User: How can a small helical binder grip a site that mixes positively charged side chains with polar amides, tyrosines and methionines? Covering charged and polar groups strips away water, and the new contacts must repay that cost. The target is NicR, an HTH-type transcriptional repressor from an unclassified Marinobacterium.

Target sequence: MSYYEMPGHLIRRLSQQSNQVFQDEMKRIGADVTSVQFASMQAIELHGEMEQSQIAQSIHYDKATIGGVIDRLEKRGWVERKSNPKDRRAKLVTLTKEGRNALEEITPVVKALQDQVVANLSDDERELFIKLAQKVVS

Starting minibinder: ETPAMRQARREIDALRRALADAQREFDRLKRAGDDSAATIRRLDRIDLRIFNLKWKLADAEDLLEFLQWEAAKNQ

Predicted complex (target, then binder):
Amino acid sequence: MSYYEMPGHLIRRLSQQSNQVFQDEMKRIGADVTSVQFASMQAIELHGEMEQSQIAQSIHYDKATIGGVIDRLEKRGWVERKSNPKDRRAKLVTLTKEGRNALEEITPVVKALQDQVVANLSDDERELFIKLAQKVVS
Amino acid sequence: ETPAMRQARREIDALRRALADAQREFDRLKRAGDDSAATIRRLDRIDLRIFNLKWKLADAEDLLEFLQWEAAKNQ
């Protein structure tokens, strides 16, 4: 088996391809959002207010990277932090109105670009690919 | 060392340099303390570039390890 046929290598290539498709589409439409920013905001919207560690865990990113991402989302006015009344060392992150509006505008574009991520697969192949990927990560 | 191993080492070295350069640029912009929209966008782009470089570096390091194991088997 060639190294280039190993699942680990292919998974890394898939991740890079997915990020490239996202970035290219955001650039094409003039949106100023990274994939990790979108995933963070979507997680907050879906789950309500969250600690930074919960956001990192939910979207499968390291905590250090997510801390910086949330800092910059806060500076953009898209999220805000408040103290967790149950744990003073934890901050709860919520979407602002501006952040929710931005997420609402971008979400349909992100849904549509999913077809580009797997453009080389037929509909039947896409269904099987998703089923197998869900099984691998479960 | 095989030609494949030398190529893998060159790729690793290039990726490490690009990663160090990106980290230095990030740190410089962060130290400047400029909260302008343009600087925030630049920091976000550098973060994404660093993430992509780390994935490429991990893959290149794994390839070198595989090639080293393969060469040891054929000694």

Reply: All structures and binding effects here are computed, with no experimental measurements behind them. Each mutant is made from the reference, meaning the best binder so far, and compared with it. The starting reference has no reliable placement on NicR.

User: What does F66V do, late in the binder's second helix?

Reply: Predicted affinity decreases. Valine offers less nonpolar surface than phenylalanine, but neither design docks convincingly, so no particular contact can be blamed.

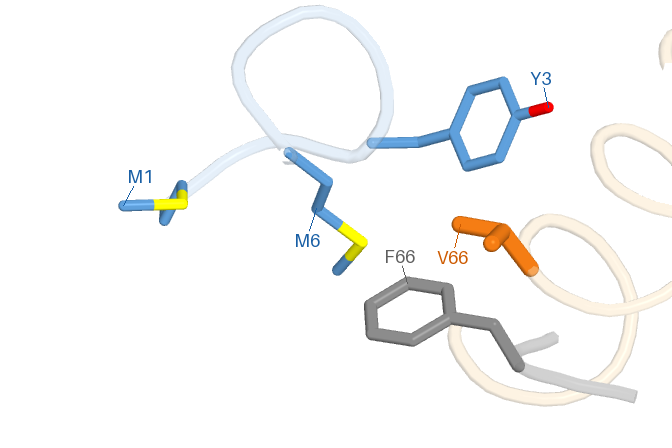
F66V, with the old side chain gray, the new one orange, and target M1, Y3 and M6 blue. Throughout, dashed lines are the polar contacts of just the one model drawn; a bond that most other predictions lack is treated as absent in the text.

User: And D59N, on the same helix?

Reply: The calculation disfavors it. Asparagine keeps roughly the shape of aspartate without its charge, though what that charge might meet is unresolved.

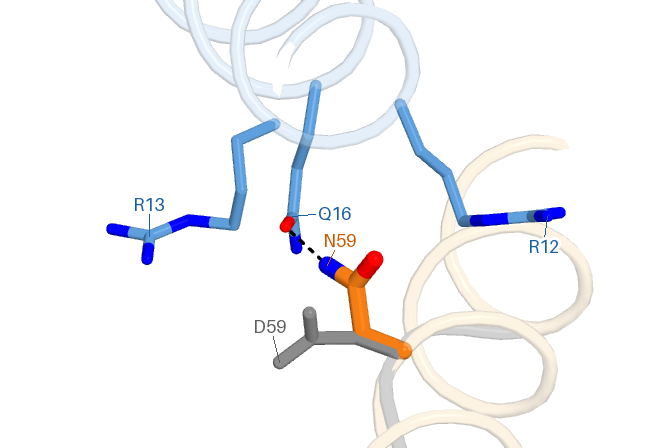
D59N with target R12, R13 and Q16, the old binder overlaid on the new pose.

User: What about I40W, early in that helix?

Reply: Computed binding goes down. The bulky indole does not settle the binder into place, leaving no trustworthy contacts to interpret.

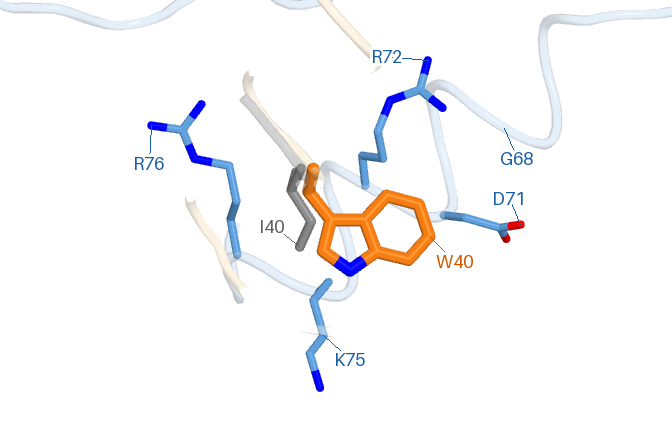
I40W with target G68, D71, R72, K75 and R76.

User: One turn along, how does D44H fare?

Reply: It is predicted to bind more weakly. An acid becomes a mostly neutral ring, and the placement stays uncertain.

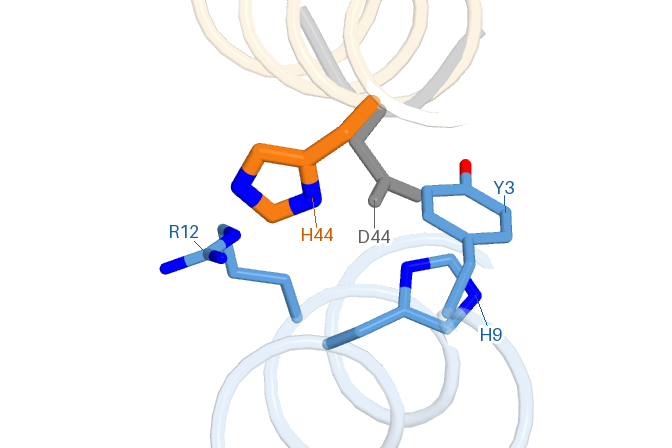
D44H with target Y3, H9 and R12, the old binder overlaid on the new pose.

User: And I40Y together with D44L?

Reply: The pair is disfavored by the calculation. Adding an aromatic ring and trading an acid for a hydrocarbon yields no defined interface. The starting design remains the reference.

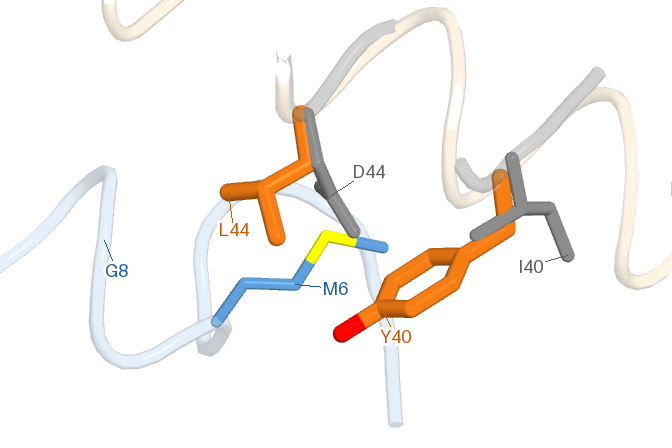
I40Y and D44L with target M6 and G8, the old binder overlaid on the new pose.

User: What happens with N52S and F66W, both in the second helix?

Reply: Predicted affinity increases, and this mutant becomes the reference. The binder now has a credible placement, with its W66 against target Y3 and M6 and its S52 grazing target Q16. A broad indole plausibly suits those aromatic and sulfur-containing neighbors, but either mutation could be responsible.

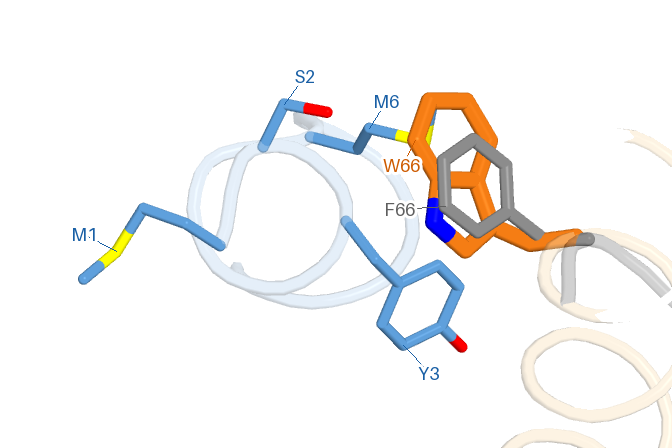
F66W with target M1, S2, Y3 and M6.

User: From there, what about I40V with A58R?

Reply: Computed binding drops sharply. Binder I40 rests against target R72, K75 and R76, and binder A58 just reaches target R12, whereas the mutant has no dependable placement. Valine may lose packing, or the new arginine may repel target R12.

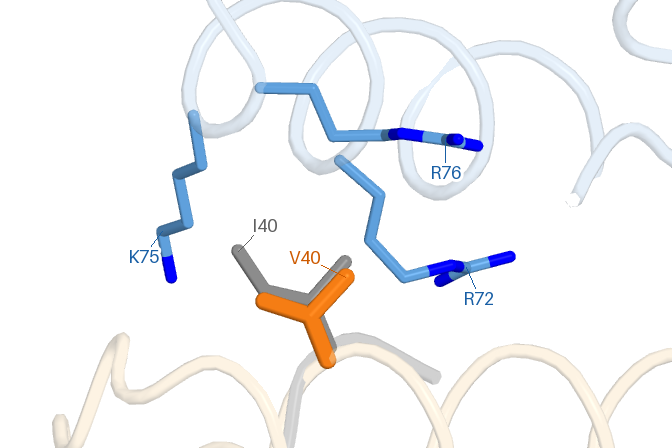
I40V with target R72, K75 and R76, the mutant overlaid on the reference pose.

User: And D47I alone?

Reply: It is predicted to bind far more weakly. In the reference, D47 on the binder's second helix forms a salt bridge with target R72. Isoleucine cannot pair with that charge, which probably explains why the docking becomes uncertain.

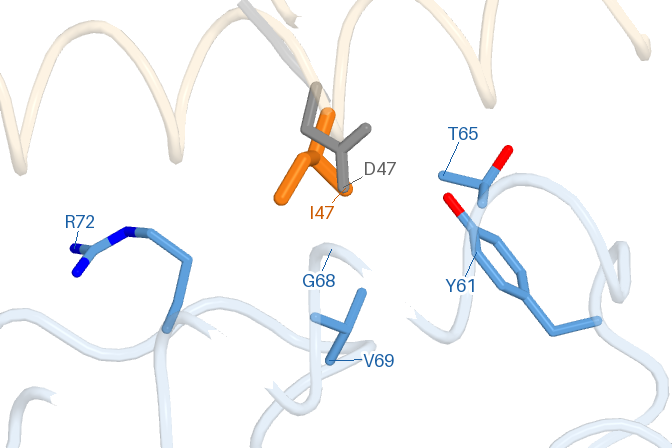
D47I with target Y61, T65, G68, V69 and R72.

User: Farther along that helix, what do D59S and D62M do?

Reply: The calculation strongly disfavors them, and the placement becomes unreliable. Both original aspartates lie against target Y3 and form salt bridges with target R12. Binder D59 also hydrogen-bonds to target Y3 and H9, including a backbone bond with Y3. Neutral replacements likely unravel this network, though their separate effects are unknown.

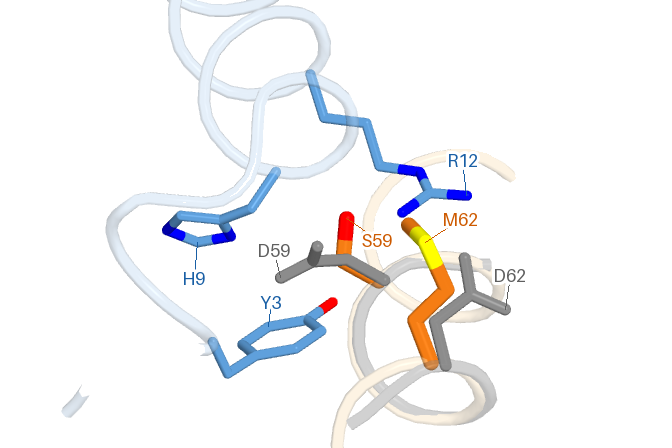
D59S and D62M with target Y3, H9 and R12, the mutant overlaid on the reference pose.

User: How about K56L with D62A?

Reply: Predicted affinity decreases, and the binder's position is again unclear. Its K56 only skims target Q16, while its D62 pairs with target R12. Both mutations remove a charge, and this mutant cannot tell their costs apart.

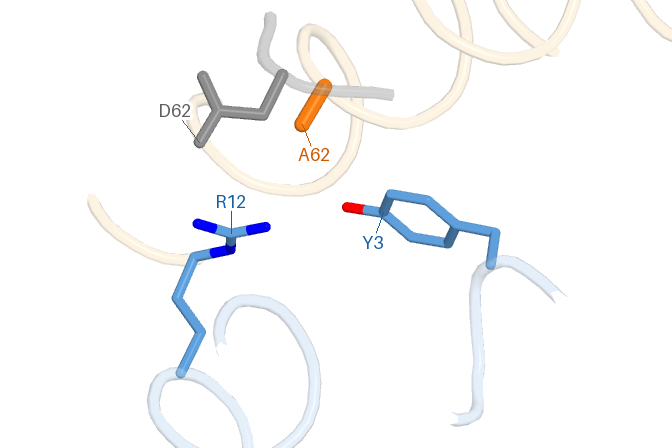
D62A with target Y3 and R12.

User: What comes of D47E, L48V and K56R together?

Reply: Computed binding goes up, so all three enter the reference. Binder E47 keeps the salt bridge to target R72, V48 sits against target Q23 and T34 as leucine does, and R56 still only brushes target Q16. The altered side-chain lengths may fit better, but unchanged partners leave the gain unexplained.

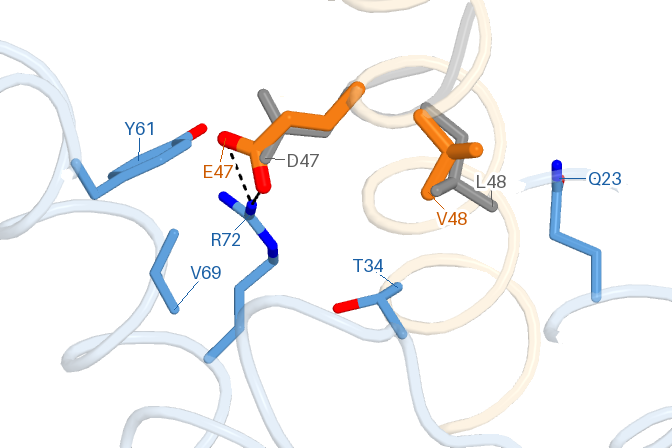
L48V and D47E with target Q23, T34, Y61, V69 and R72.

User: What does I40L do?

Reply: This mutant is predicted to bind more tightly and is carried forward. Leucine stays against target R72 and K75 but leaves target R76, which also loses its salbridge to binder D44. Those losses do not explain a gain. Perhaps leucine's shape better fits the hydrocarbon stems of arginine and lysine.

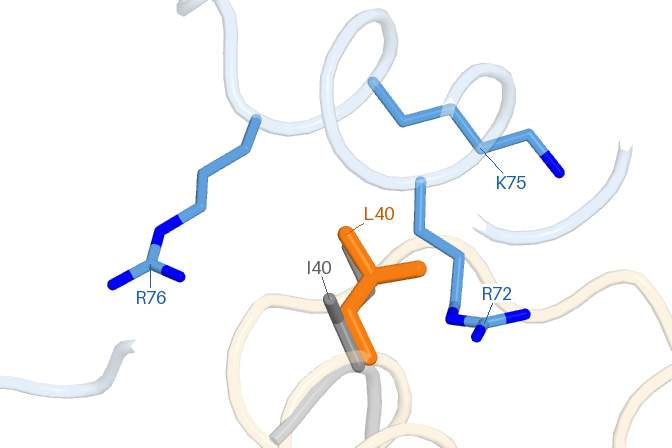
I40L with target R72, K75 and R76.

User: And W55L, midway along the second helix?

Reply: The calculation favors it, making it the new reference. Tryptophan leans on target R12 and S15, whereas leucine meets target Q16, and binder F51 loses contact with target T65. A smaller side chain may sit more comfortably against this polar stretch.

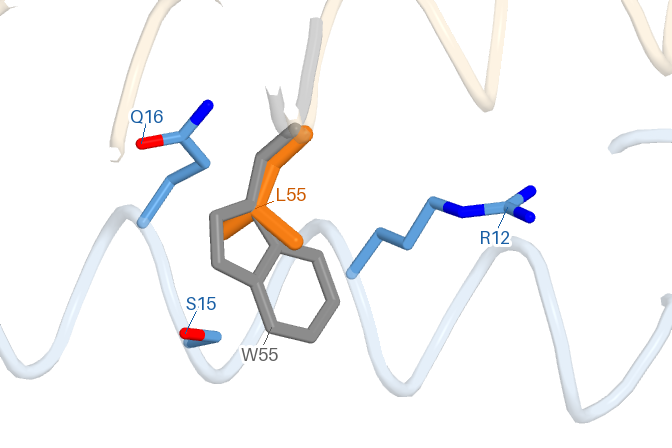
W55L with target R12, S15 and Q16.

User: What about D35S, in the binder's loop, with D62A?

Reply: Computed binding goes down. Binder D35 packs and pairs its charge with target K75, which serine hardly reaches. Binder A62 still meets target Y3 but cannot bridge to R12. The lost charge pairing seems to outweigh new packing of binder F51 and L55 against target N19 and S15, respectively.

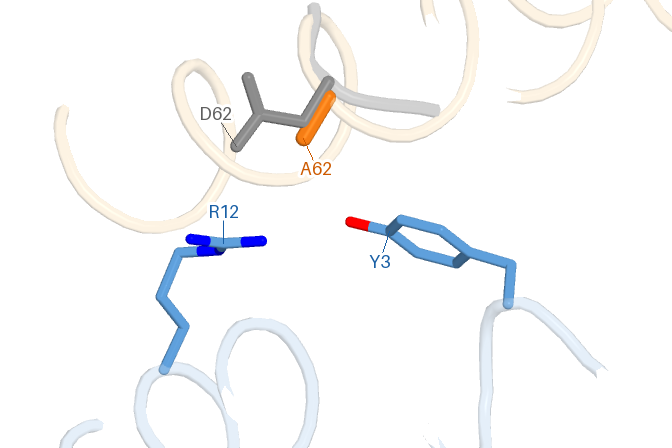
D62A with target Y3 and R12.

User: In the first helix, how does F26L fare?

Reply: Predicted affinity decreases. Phenylalanine lies against target R72, while leucine makes no lasting target contact, and binder K30 now sits near that arginine. Losing an aromatic partner for the cation and bringing like charges together could both contribute.

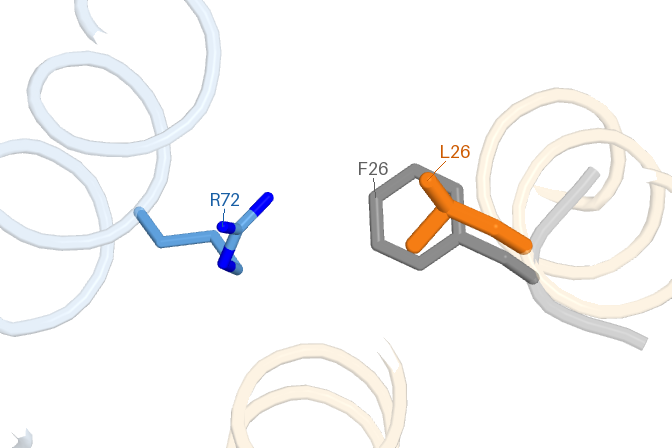
F26L with target R72.

User: And D62A by itself?

Reply: Computed binding is essentially unchanged, and the reference keeps D62. Alanine retains the contact with target Y3, and the salt bridge to target R12 appears dispensable, perhaps because binder D59 also supplies one. This points to D35S, alone or in combination, as the liability when the two are paired.

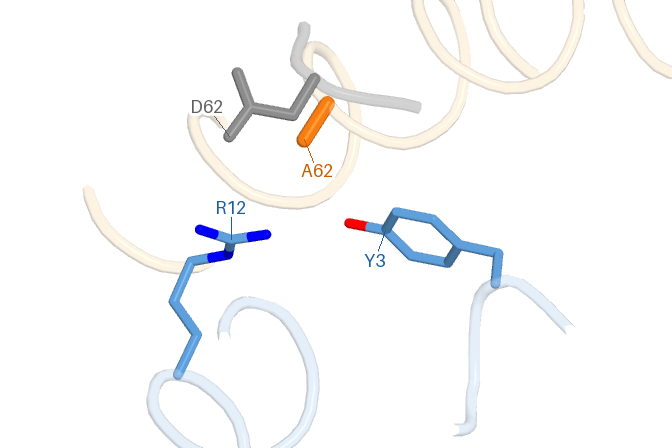
D62A with target Y3 and R12.

User: What if the acids change length, with E47D, D59E and D62E?

Reply: Predicted affinity falls steeply, and no reliable docking remains despite the conserved charges. In the reference, binder E47 meets target T65 and R72, while binder D59 and D62 share target Y3 and R12. An earlier reference docks with D47, and position 62 tolerates alanine, so suspicion falls on D59E disturbing the hydrogen bonds to target Y3 and H9. No mutant isolates it, however.

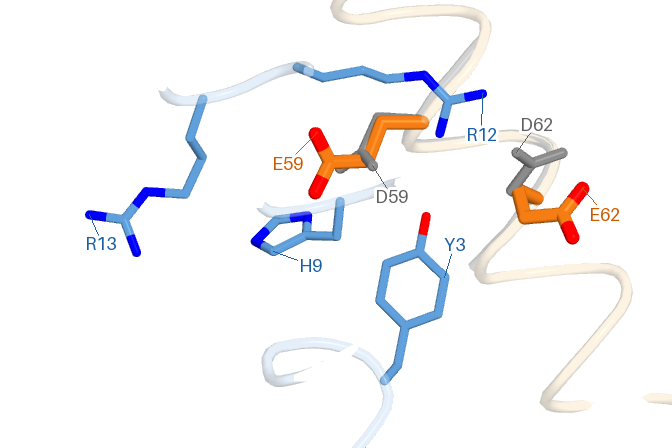
D59E and D62E with target Y3, H9, R12 and R13, the mutant overlaid on the reference pose.

User: And L43M with F51M, in the second helix?

Reply: Predicted affinity holds about level, so neither is kept. Binder M43 meets target R72 as leucine does, and binder M51 keeps the contact with target Y61 while adding target V36. Flexible methionine apparently supplies comparable nonpolar packing.

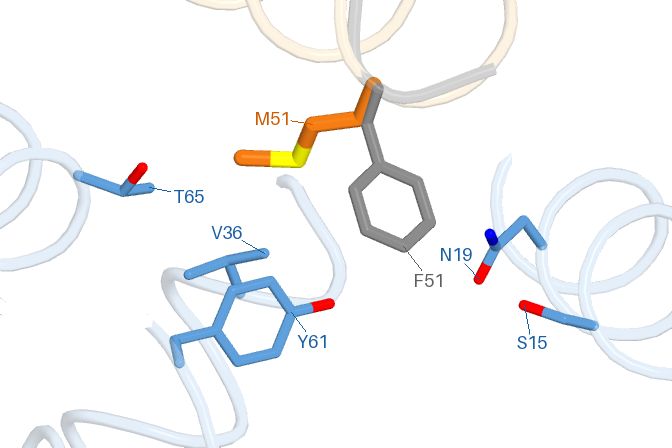
F51M with target S15, N19, V36, Y61 and T65.

User: Which design comes out best, and what does this target want?

Reply: The best carries I40L, D47E, L48V, N52S, W55L, K56R and F66W. It is predicted to bind far more tightly than the start, with a confidently modelled interface.

Final sequence: ETPAMRQARREIDALRRALADAQREFDRLKRAGDDSAATLRRLDRIEVRIFSLKLRLADAEDLLEWLQWEAAKNQ

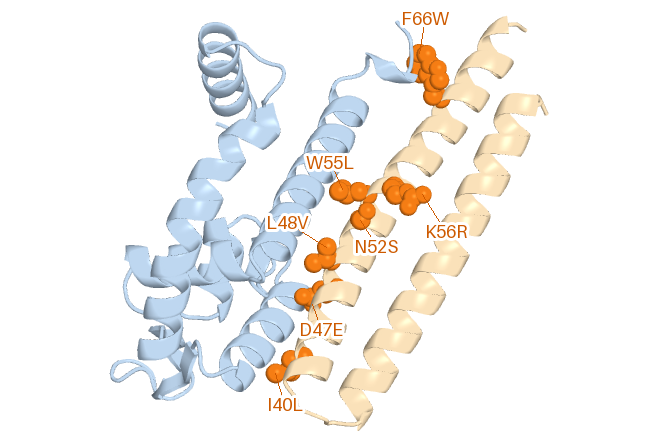
The final complex, with the target pale blue, the binder pale orange and side chains that differ from the start as orange spheres.

The predictions favor a long helix that places acids beside the target's basic residues, with nonpolar packing around them. At one end, target R72 pairs with binder D44 and E47 and is flanked by the binder's aromatic F26 and aliphatic L40 and L43. Nearby, binder D35 pairs with target K75, and binder R41 with target D32.

In the middle, the favored binder has modest side chains: V48 against target Q23 and T34, and L55 and the hydrogen-bonding S52 at target Q16. Binder F51 covers target Y61, though methionines at binder positions 43 and 51 together do about as well.

At the other end, binder D59 links target Y3, H9 and R12, binder L63 rests on Y3, and the binder's large aromatic W66 spans target Y3 and M6. The charge at binder position 62 appears optional.

The calculations argue against a hydrocarbon at binder position 47, losing the ring at 26, or keeping tryptophan at 55. Less directly, they discourage neutralizing D35, changing the charge or length of D59, or placing arginine at 58 beside target R12. Matching charge alone appears insufficient, since each side chain's reach and shape must also suit its partner.